Fitting an antibody Fv to a HicA family toxin

The site on this type II toxin-antitoxin HicA family toxin from Bacteroidota poses a mixed chemical problem. Its loops carry aromatic rings beside charged side chains, so a binder has to cover the rings without stranding the polar groups. All structures and outcomes here are computed predictions rather than assay results.

Target: MFKYTANNLKKLETLLHEAGYIVRYEKGHFVSGYCVLEQKRVIVVNKYFEAESRINSLLEIMNQLPINEEELSEASRTFLAHNHLQTVKA

Starting Fv: VH: EVQLVQSGAEVKKPGESLKISCKGSGYTSKNYLIGWVRQMPGKGLEWMGLIASRTRDKEYSPSFQGQVTISADKSITTAYLQWSSLKASDTAMYYCARNNLYTPAGVESWGQGTLVTVSS VL: DIVMTQTPLSSPVTLGQPASISCRSSQSLLFIPGIDLLSWLQQRPGQPPRLLIYEASNRFSGVPDRFSGSGAGTDFTLKISRVEAEDVGVYYCMQTLKDPPTFGGGTKVEIK

Predicted structure:
């Protein structure tokens, strides 16, 4: 069962970084989302969200993004498998 | 739908304390911001500050920093705006407003306003 | 703070005619490509403000289609295609890109 902890948030951020995405946290009056900014693949997360809500935002965004699992570290692939997380084929 | 109901009008003297409230209902999400906006008689709107529902972070506009206190109950369904010592220049209409951080609409809901009159 | 400047201060209009309100910001309001964090609010006499337009051009739920927003960067416009009696009030632009949020000075729309 996936637990919404600060440690799991960190692992998810690491996985996304390995996949070539920049995860950025900002305070503001906006909805978290993904964009291409100056040729960089950026995920902007609202910093007013706590860890559980940040995780949910990242998982929702990740479900729409290509991820090449062969480029992930063994730790990140293990994280995906242990938590039954699925990715969109790159 | 989302409703914000503010406490009733207040008539106070300079130097008195005051705490006004904004109670929300009909929320469908857990992450939102509650802001406070001042409107002086015959004037425009001024943002005073906010409290975030889940992190409980507070942000104040520079001109209101140290002048008021923003707080909320534990469930964050009621937000408060508070003065330790009122001035005549605090006479204004005060609105609370909510920003739902799950939709792009910005400041989507407004309370009915609380008129505060401070006179000697 | 981002300064928001509205023109005109007052816009008397003949019923059924268009109205146009301008808002200029001291800094670009671009958040990410295609999204400018600029809202338009309406305050009818004796009422609290209400949201009309968000992200420069998107009408909020329940807002009549005679209201439209346009612009990007530092220059924004609210248009009312055919002013009705119920449109009397003060209109504010508001930026939410950088804290604190700031408002324009307001534009009073009235029937002449």
């Amino acid at each position: 069962m996936f637990k919404y902890t600060a440690n799991n948030l960190k692992k998810l951020e690491t996985l996304l970084h390995e996949a070539g995405y920049i995860v950025r946290y900002e305070k503001g009056h906006f909805v978290s989302g993904y964009c291409v900014l100056e040729q960089k693949r950026v995920i902007v997360v609202n910093k007013y969200f706590e860890a559980e809500s940040r995780i949910n935002s990242l998982l929702e965004i990740m479900n729409q993004l290509p991820i090449n699992e062969e480029e992930l570290s063994e730790a990140s692939r293990t994280f995906l498998a242990h938590n039954h997380l699925q990715t969109v084929k790159a | 739908e989302v409703q914000l109901v503010q406490s009733g009008a207040e008539v106070k003297k300079p130097g008195e304390s005051l705490k006004i409230s904004c109670k929300g209902s009909g929320y469908t999400s857990k992450n939102y911001l509650i802001g406070w906006v001042r409107q002086m008689p015959g004037k425009g709107l001024e943002w005073m500050g906010l409290i975030a529902s889940r992190t409980r972070d507070k942000e104040y506009s520079p001109s209101f920093q140290g002048q008021v206190t923003i707080s909320a109950d534990k469930s964050i369904t009621t937000a408060y705006l508070q003065w330790s010592s009122l001035k005549a220049s605090d006479t204004a209409m005060y609105y609370c407003a909510r920003n739902n951080l799950y939709t792009p609409a910005g400041v989507e809901s407004w309370g009915q306003g609380t008129l505060v009159t401070v006179s000697s | 703070d981002i300064v928001m400047t509205q023109t005109p201060l007052s816009s008397p209009v003949t019923l059924g005619q268009p109205a146009s309100i301008s808002c200029r910001s001291s800094q670009s309001l671009l958040f990410i490509p295609g999204i400018d964090l600029l809202s338009w609010l309406q305050q009818r006499p004796g009422q609290p403000p209400r949201l009309l337009i968000y992200e420069a051009s998107n009408r909020f739920s329940g807002v009549p289609d005679r209201f439209s927003g346009s612009g990007a960067g530092t220059d924004f416009t609210l248009k009312i295609s055919r002013v009705e009696a119920e449109d009397v009030g003060v209109y504010y632009c508001m930026q939410t890109l950088k804290d604190p949020p700031t408002f324009g000075g307001g534009t009073k729309v009235e029937i002449k």

Binder residues are marked HC (heavy chain) or LC (light chain) and numbered sequentially along each chain; unmarked residues belong to the target. At the start, both chains surround His29, the heavy chain covers Tyr48 and Phe49, and the light chain meets Phe30 and Cys35. Each candidate derives from the best design so far, and its mutations are kept only if it improves on that design.

The binder bearing valine in place of HC Leu33, tryptophan in place of HC Asp57 and alanine in place of HC Tyr102 is predicted to engage the target far less tightly than the starting design. The original residues cover His29, Tyr48 and Phe49 and pair with Lys27. Less packing and a missing charge may be responsible, but no reliable bound structure emerges.

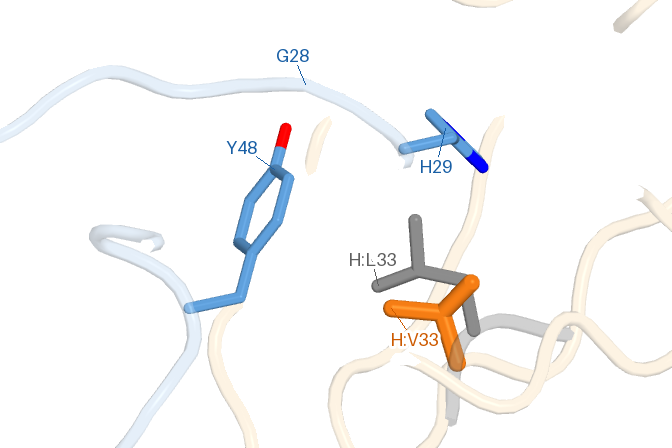
Valine in place of HC Leu33 near His29 and Tyr48, with the old side chain gray, the new one orange and the target blue. The close-ups each come from a single predicted structure, whose polar contacts are dashed; the description keeps to bonds found in a majority of the models.

In the next candidate, asparagine in place of HC Pro104, valine in place of LC Ile32 and histidine in place of LC Thr96 raise predicted binding. Where proline only grazes Val31, asparagine lies against Phe30 and Val31 and hydrogen-bonds to the Val31 backbone. Histidine adds hydrogen bonds to the His29 backbone, valine stays on Cys35, and LC Leu37 gains Phe30. Satisfying backbone polar groups plausibly helps, and all three mutations are kept.

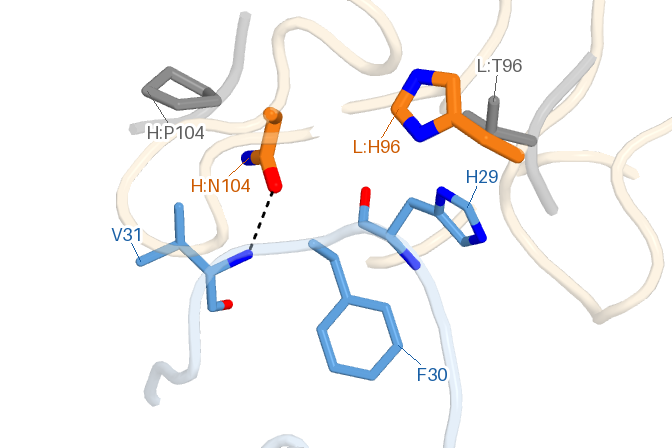
Asparagine in place of HC Pro104 and histidine in place of LC Thr96, with His29, Phe30 and Val31.

Proline in place of HC Leu50, phenylalanine in place of HC Tyr102 and lysine in place of LC His96 yield a far looser predicted binder. The outgoing residues contact Tyr48, Phe49 and His29, respectively. The complex cannot be modelled with confidence, so strand distortion by proline and burial of lysine's charge remain conjectures.

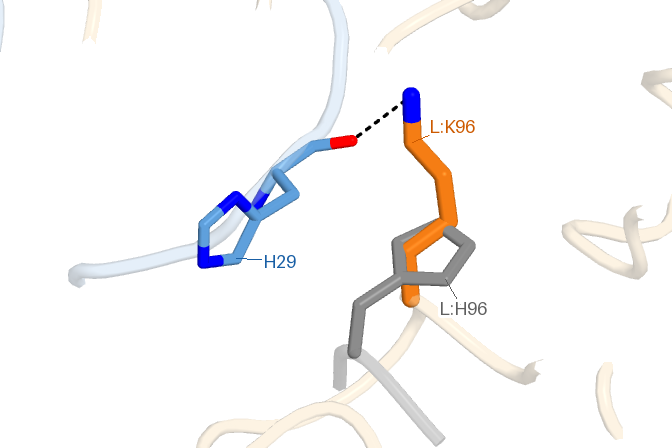
Lysine in place of LC His96, with His29.

With glycine in place of HC Arg54, serine in place of HC Asn99 and threonine in place of LC His96, the candidate is expected to bind better than the best design so far. Arginine's packing on Glu50 goes, while HC Lys30 gains a salt bridge there. The smaller serine preserves the hydrogen bond to His29. Threonine keeps the backbone-to-backbone bond with His29, which evidently needs no histidine side chain. All three carry forward, their separate shares unknown.

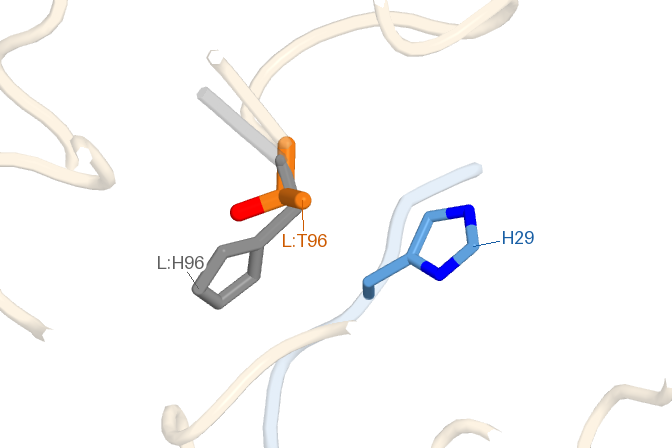
Threonine in place of LC His96, with His29.

The model estimates that isoleucine in place of HC Leu33, histidine in place of HC Glu59 and asparagine in place of HC Ser99 greatly diminish binding. Isoleucine and asparagine retain their predecessors' contacts. Histidine forfeits glutamate's salt bridge to Lys27 and most of its contact with Tyr48, the likeliest source of the loss.

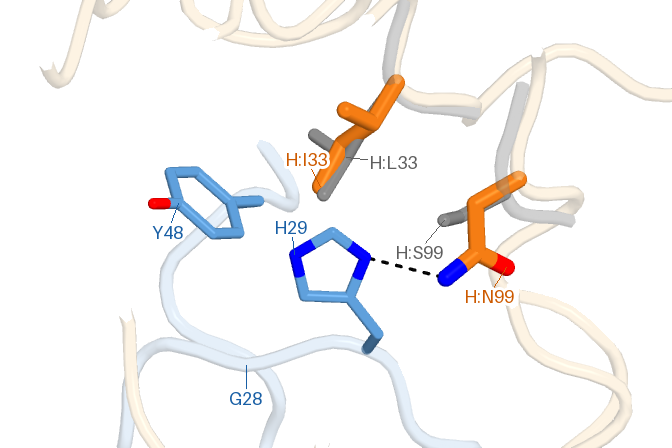
Isoleucine in place of HC Leu33 and asparagine in place of HC Ser99, with His29 and Tyr48.

The candidate with threonine in place of HC Ser99, glutamate in place of LC Leu97 and leucine in place of LC Asp99 is predicted to perform about on par with the best design so far. Threonine's hydroxyl keeps the His29 hydrogen bond, and glutamate finds no lasting partner. Leucine trades aspartate's hydrogen bonds to His29 and Tyr48 for packing on Lys27. Gains and losses apparently cancel, and nothing is kept.

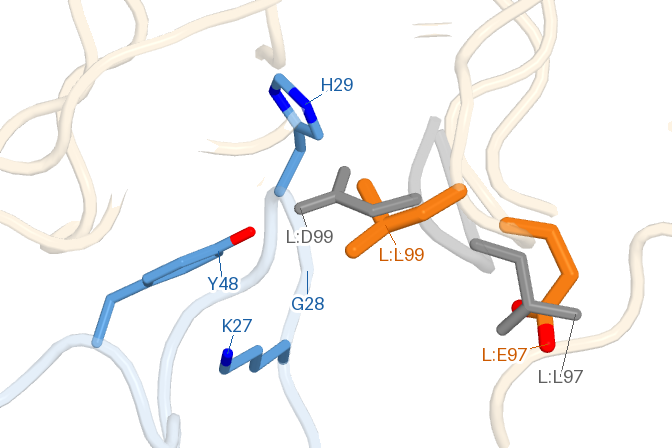
Leucine in place of LC Asp99 and glutamate in place of LC Leu97, with Lys27, His29 and Tyr48.

The binder bearing asparagine in place of HC Lys30, tyrosine in place of HC Ser99 and tyrosine in place of LC Phe31 engages the target far less tightly in the model. Lysine's salt bridges to Glu50 and Glu52 vanish, as does serine's hydrogen bond to His29. These losses probably outweigh the LC tyrosine's exchange of Val44 packing for a bond to the Val31 backbone.

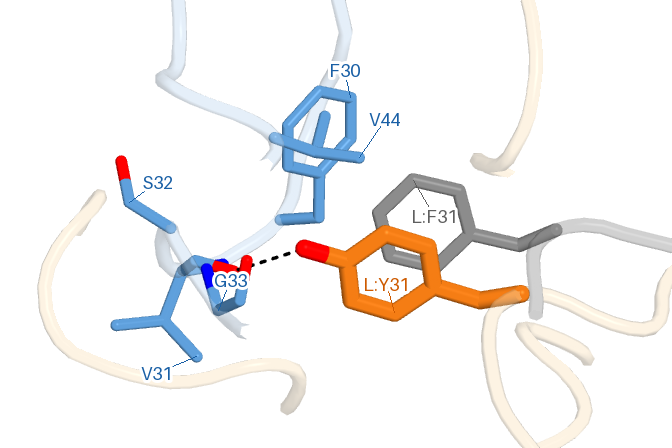
Tyrosine in place of LC Phe31, with Phe30, Val31 and Val44.

Here arginine in place of HC Thr55, tyrosine in place of LC Phe31 and glycine in place of LC Leu37 keep predicted binding roughly steady. Arginine adds contact with Phe49 but approaches the like charge of the target's Arg54. Glycine gives up Phe30, whereas tyrosine retains Phe30 and Val44 and appears tolerable. None is carried forward.

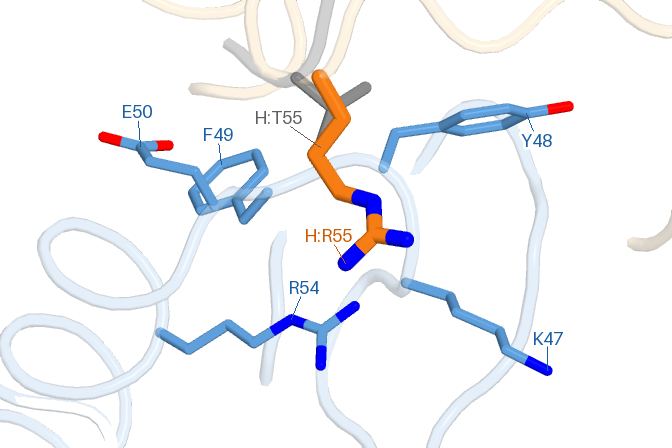
Arginine in place of HC Thr55, with the target's Tyr48, Phe49, Glu50 and Arg54.

Methionine in place of HC Leu50, aspartate in place of HC Thr55 and tryptophan in place of LC Phe31 yield a much looser computed binder. Methionine still meets Tyr48, but aspartate loses threonine's packing on Tyr48 and Glu50, perhaps through repulsion between acids. Tryptophan shifts from Val44 to Val31, and LC Asp99 loses its bond to His29.

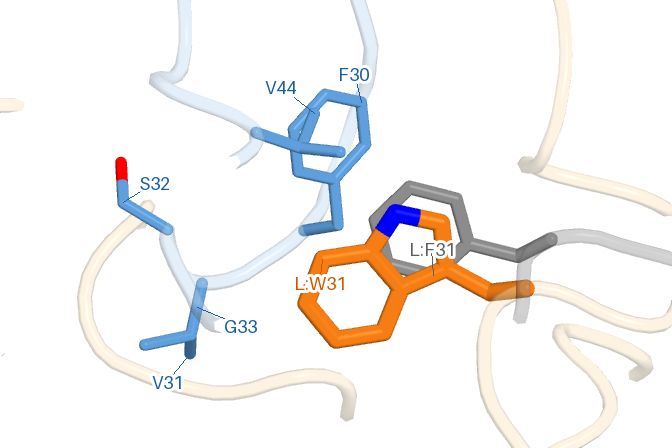
Tryptophan in place of LC Phe31, with Phe30, Val31 and Val44.

With serine in place of HC Leu50, leucine in place of HC Tyr102 and valine in place of HC Asn104, the expectation is a far poorer binder. The new leucine still covers Phe49, but serine falls short of Tyr48, and valine's side chain cannot hydrogen-bond to the Val31 backbone. Either loss could be costly.

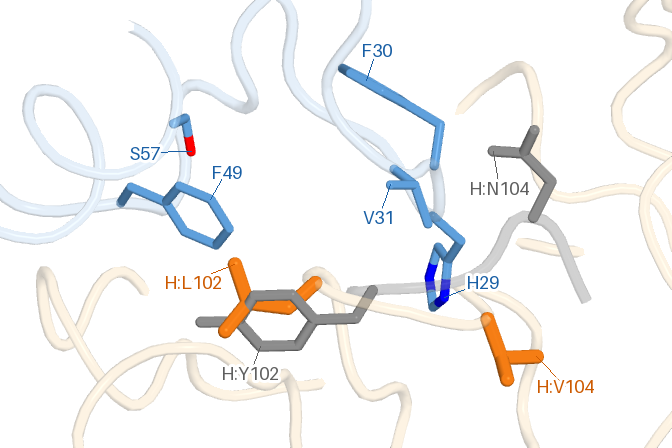
Leucine in place of HC Tyr102 and valine in place of HC Asn104, with Phe30, Val31 and Phe49.

The model estimates that valine in place of HC Leu50, glutamine in place of HC Asn104 and isoleucine in place of LC Leu97 sharply diminish binding. Valine merely brushes Tyr48, and isoleucine stays peripheral. Glutamine keeps an amide yet loses Phe30 and the Val31 hydrogen bond, suggesting that length matters as well as polarity.

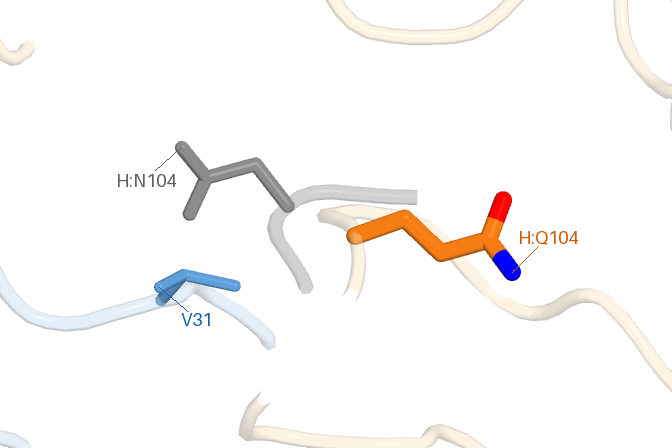
Glutamine in place of HC Asn104 near Val31, with the old binder laid onto the new pose.

The candidate with glutamate in place of HC Asp57, glutamate in place of HC Ala105 and valine in place of LC Pro101 is predicted to perform better than the best design so far. HC Asp57 by now has no persistent contact, and the longer glutamate restores the Lys27 salt bridge. This is the most visible explanation, since HC Glu105 makes no lasting contact and valine rests on His29 as proline does. All three are kept.

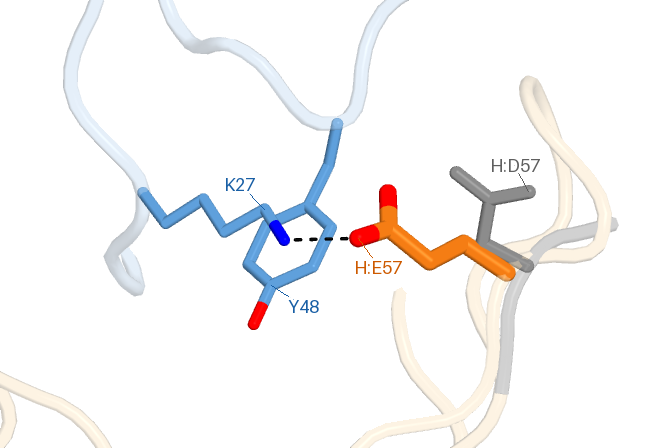
Glutamate in place of HC Asp57, with Lys27 and Tyr48.

The binder bearing threonine in place of HC Ser99, aspartate in place of HC Tyr102 and serine in place of HC Thr103 is modelled as engaging far less tightly. Threonine again holds His29, and serine remains marginal. Aspartate abandons tyrosine's packing on Phe49, probably because a small carboxylate suits that ring poorly. HC Lys30 also loses Glu50.

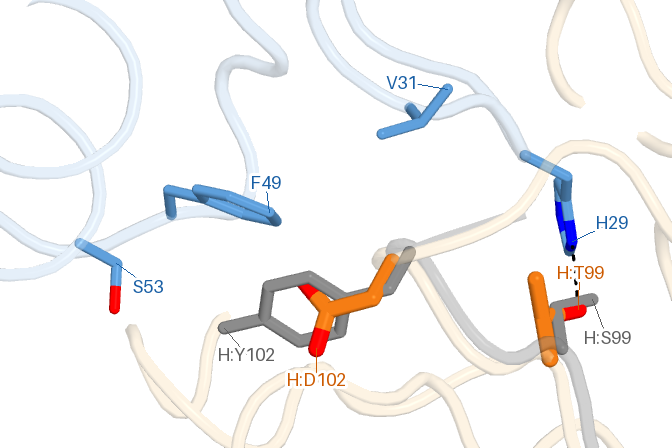
Threonine in place of HC Ser99 and aspartate in place of HC Tyr102, with His29, Val31 and Phe49.

Here valine in place of HC Lys30, tyrosine in place of HC Gly54 and aspartate in place of HC Leu101 greatly lower predicted binding. They remove the charge serving Glu50 and Glu52, add bulk nearby, and put an acid where leucine covers His29 and Phe49. Without a dependable structure, the cause stays uncertain.

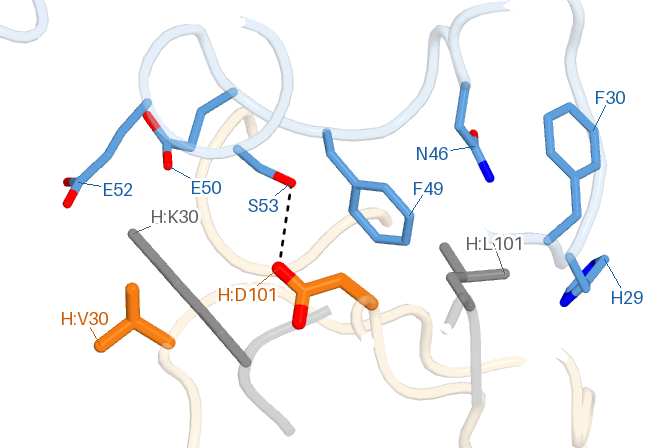
Aspartate in place of HC Leu101 and valine in place of HC Lys30, with His29, Phe49, Glu50 and Glu52.

Phenylalanine in place of HC Asn31, serine in place of HC Asn104 and methionine in place of LC Pro33 yield a far looser binder in the model. Phenylalanine keeps Phe49 but loses the hydrogen bond to Ser53, serine loses the bond to Val31, and methionine only skims Cys35. New packing by LC Val32 apparently cannot compensate.

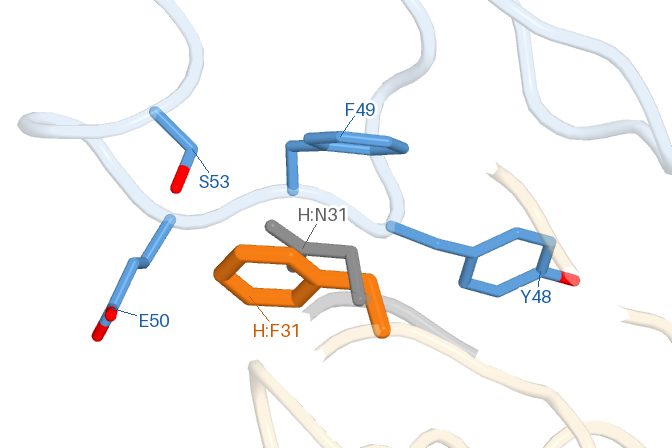
Phenylalanine in place of HC Asn31, with Phe49, Glu50 and Ser53.

The best design overall is the candidate that introduces HC Glu57, HC Glu105 and LC Val101, inheriting HC Gly54, HC Ser99, HC Asn104 and LC Val32. It is predicted to bind far better than the start, with a confidently modelled interface.

Final Fv: VH: EVQLVQSGAEVKKPGESLKISCKGSGYTSKNYLIGWVRQMPGKGLEWMGLIASGTREKEYSPSFQGQVTISADKSITTAYLQWSSLKASDTAMYYCARSNLYTNEGVESWGQGTLVTVSS VL: DIVMTQTPLSSPVTLGQPASISCRSSQSLLFVPGIDLLSWLQQRPGQPPRLLIYEASNRFSGVPDRFSGSGAGTDFTLKISRVEAEDVGVYYCMQTLKDPVTFGGGTKVEIK

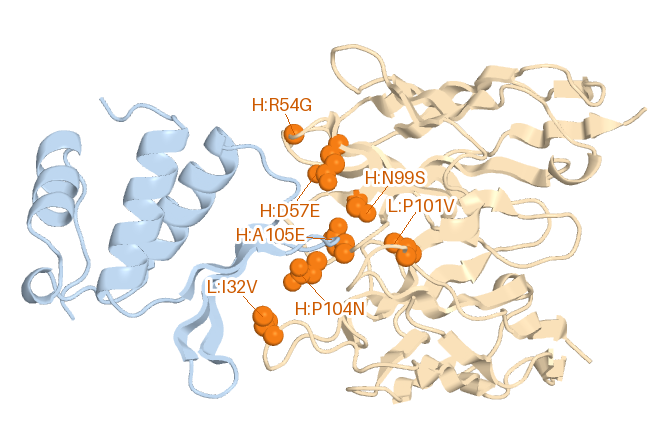
The final complex, with the target pale blue, the binder pale orange and side chains that differ from the start as orange spheres.

Because mutations come in groups, the preferences at single positions are inferences. The predictions favor nonpolar cover for the target's rings: HC Leu33 and HC Leu50 on Tyr48, HC Leu101 and HC Tyr102 on Phe49, and LC Phe31 on Phe30. They favor polar groups of suitable reach, with a small hydroxyl side chain at HC position 99 for His29, HC Asn104 for the Val31 backbone and HC Asn31 for Ser53. Complementary charges complete the site, HC Glu57 and HC Glu59 facing Lys27, and HC Lys30 facing Glu50 and Glu52. The predictions argue against shrinking or charging the ring-covering residues, changing the length of HC Asn104, and removing those salt bridges.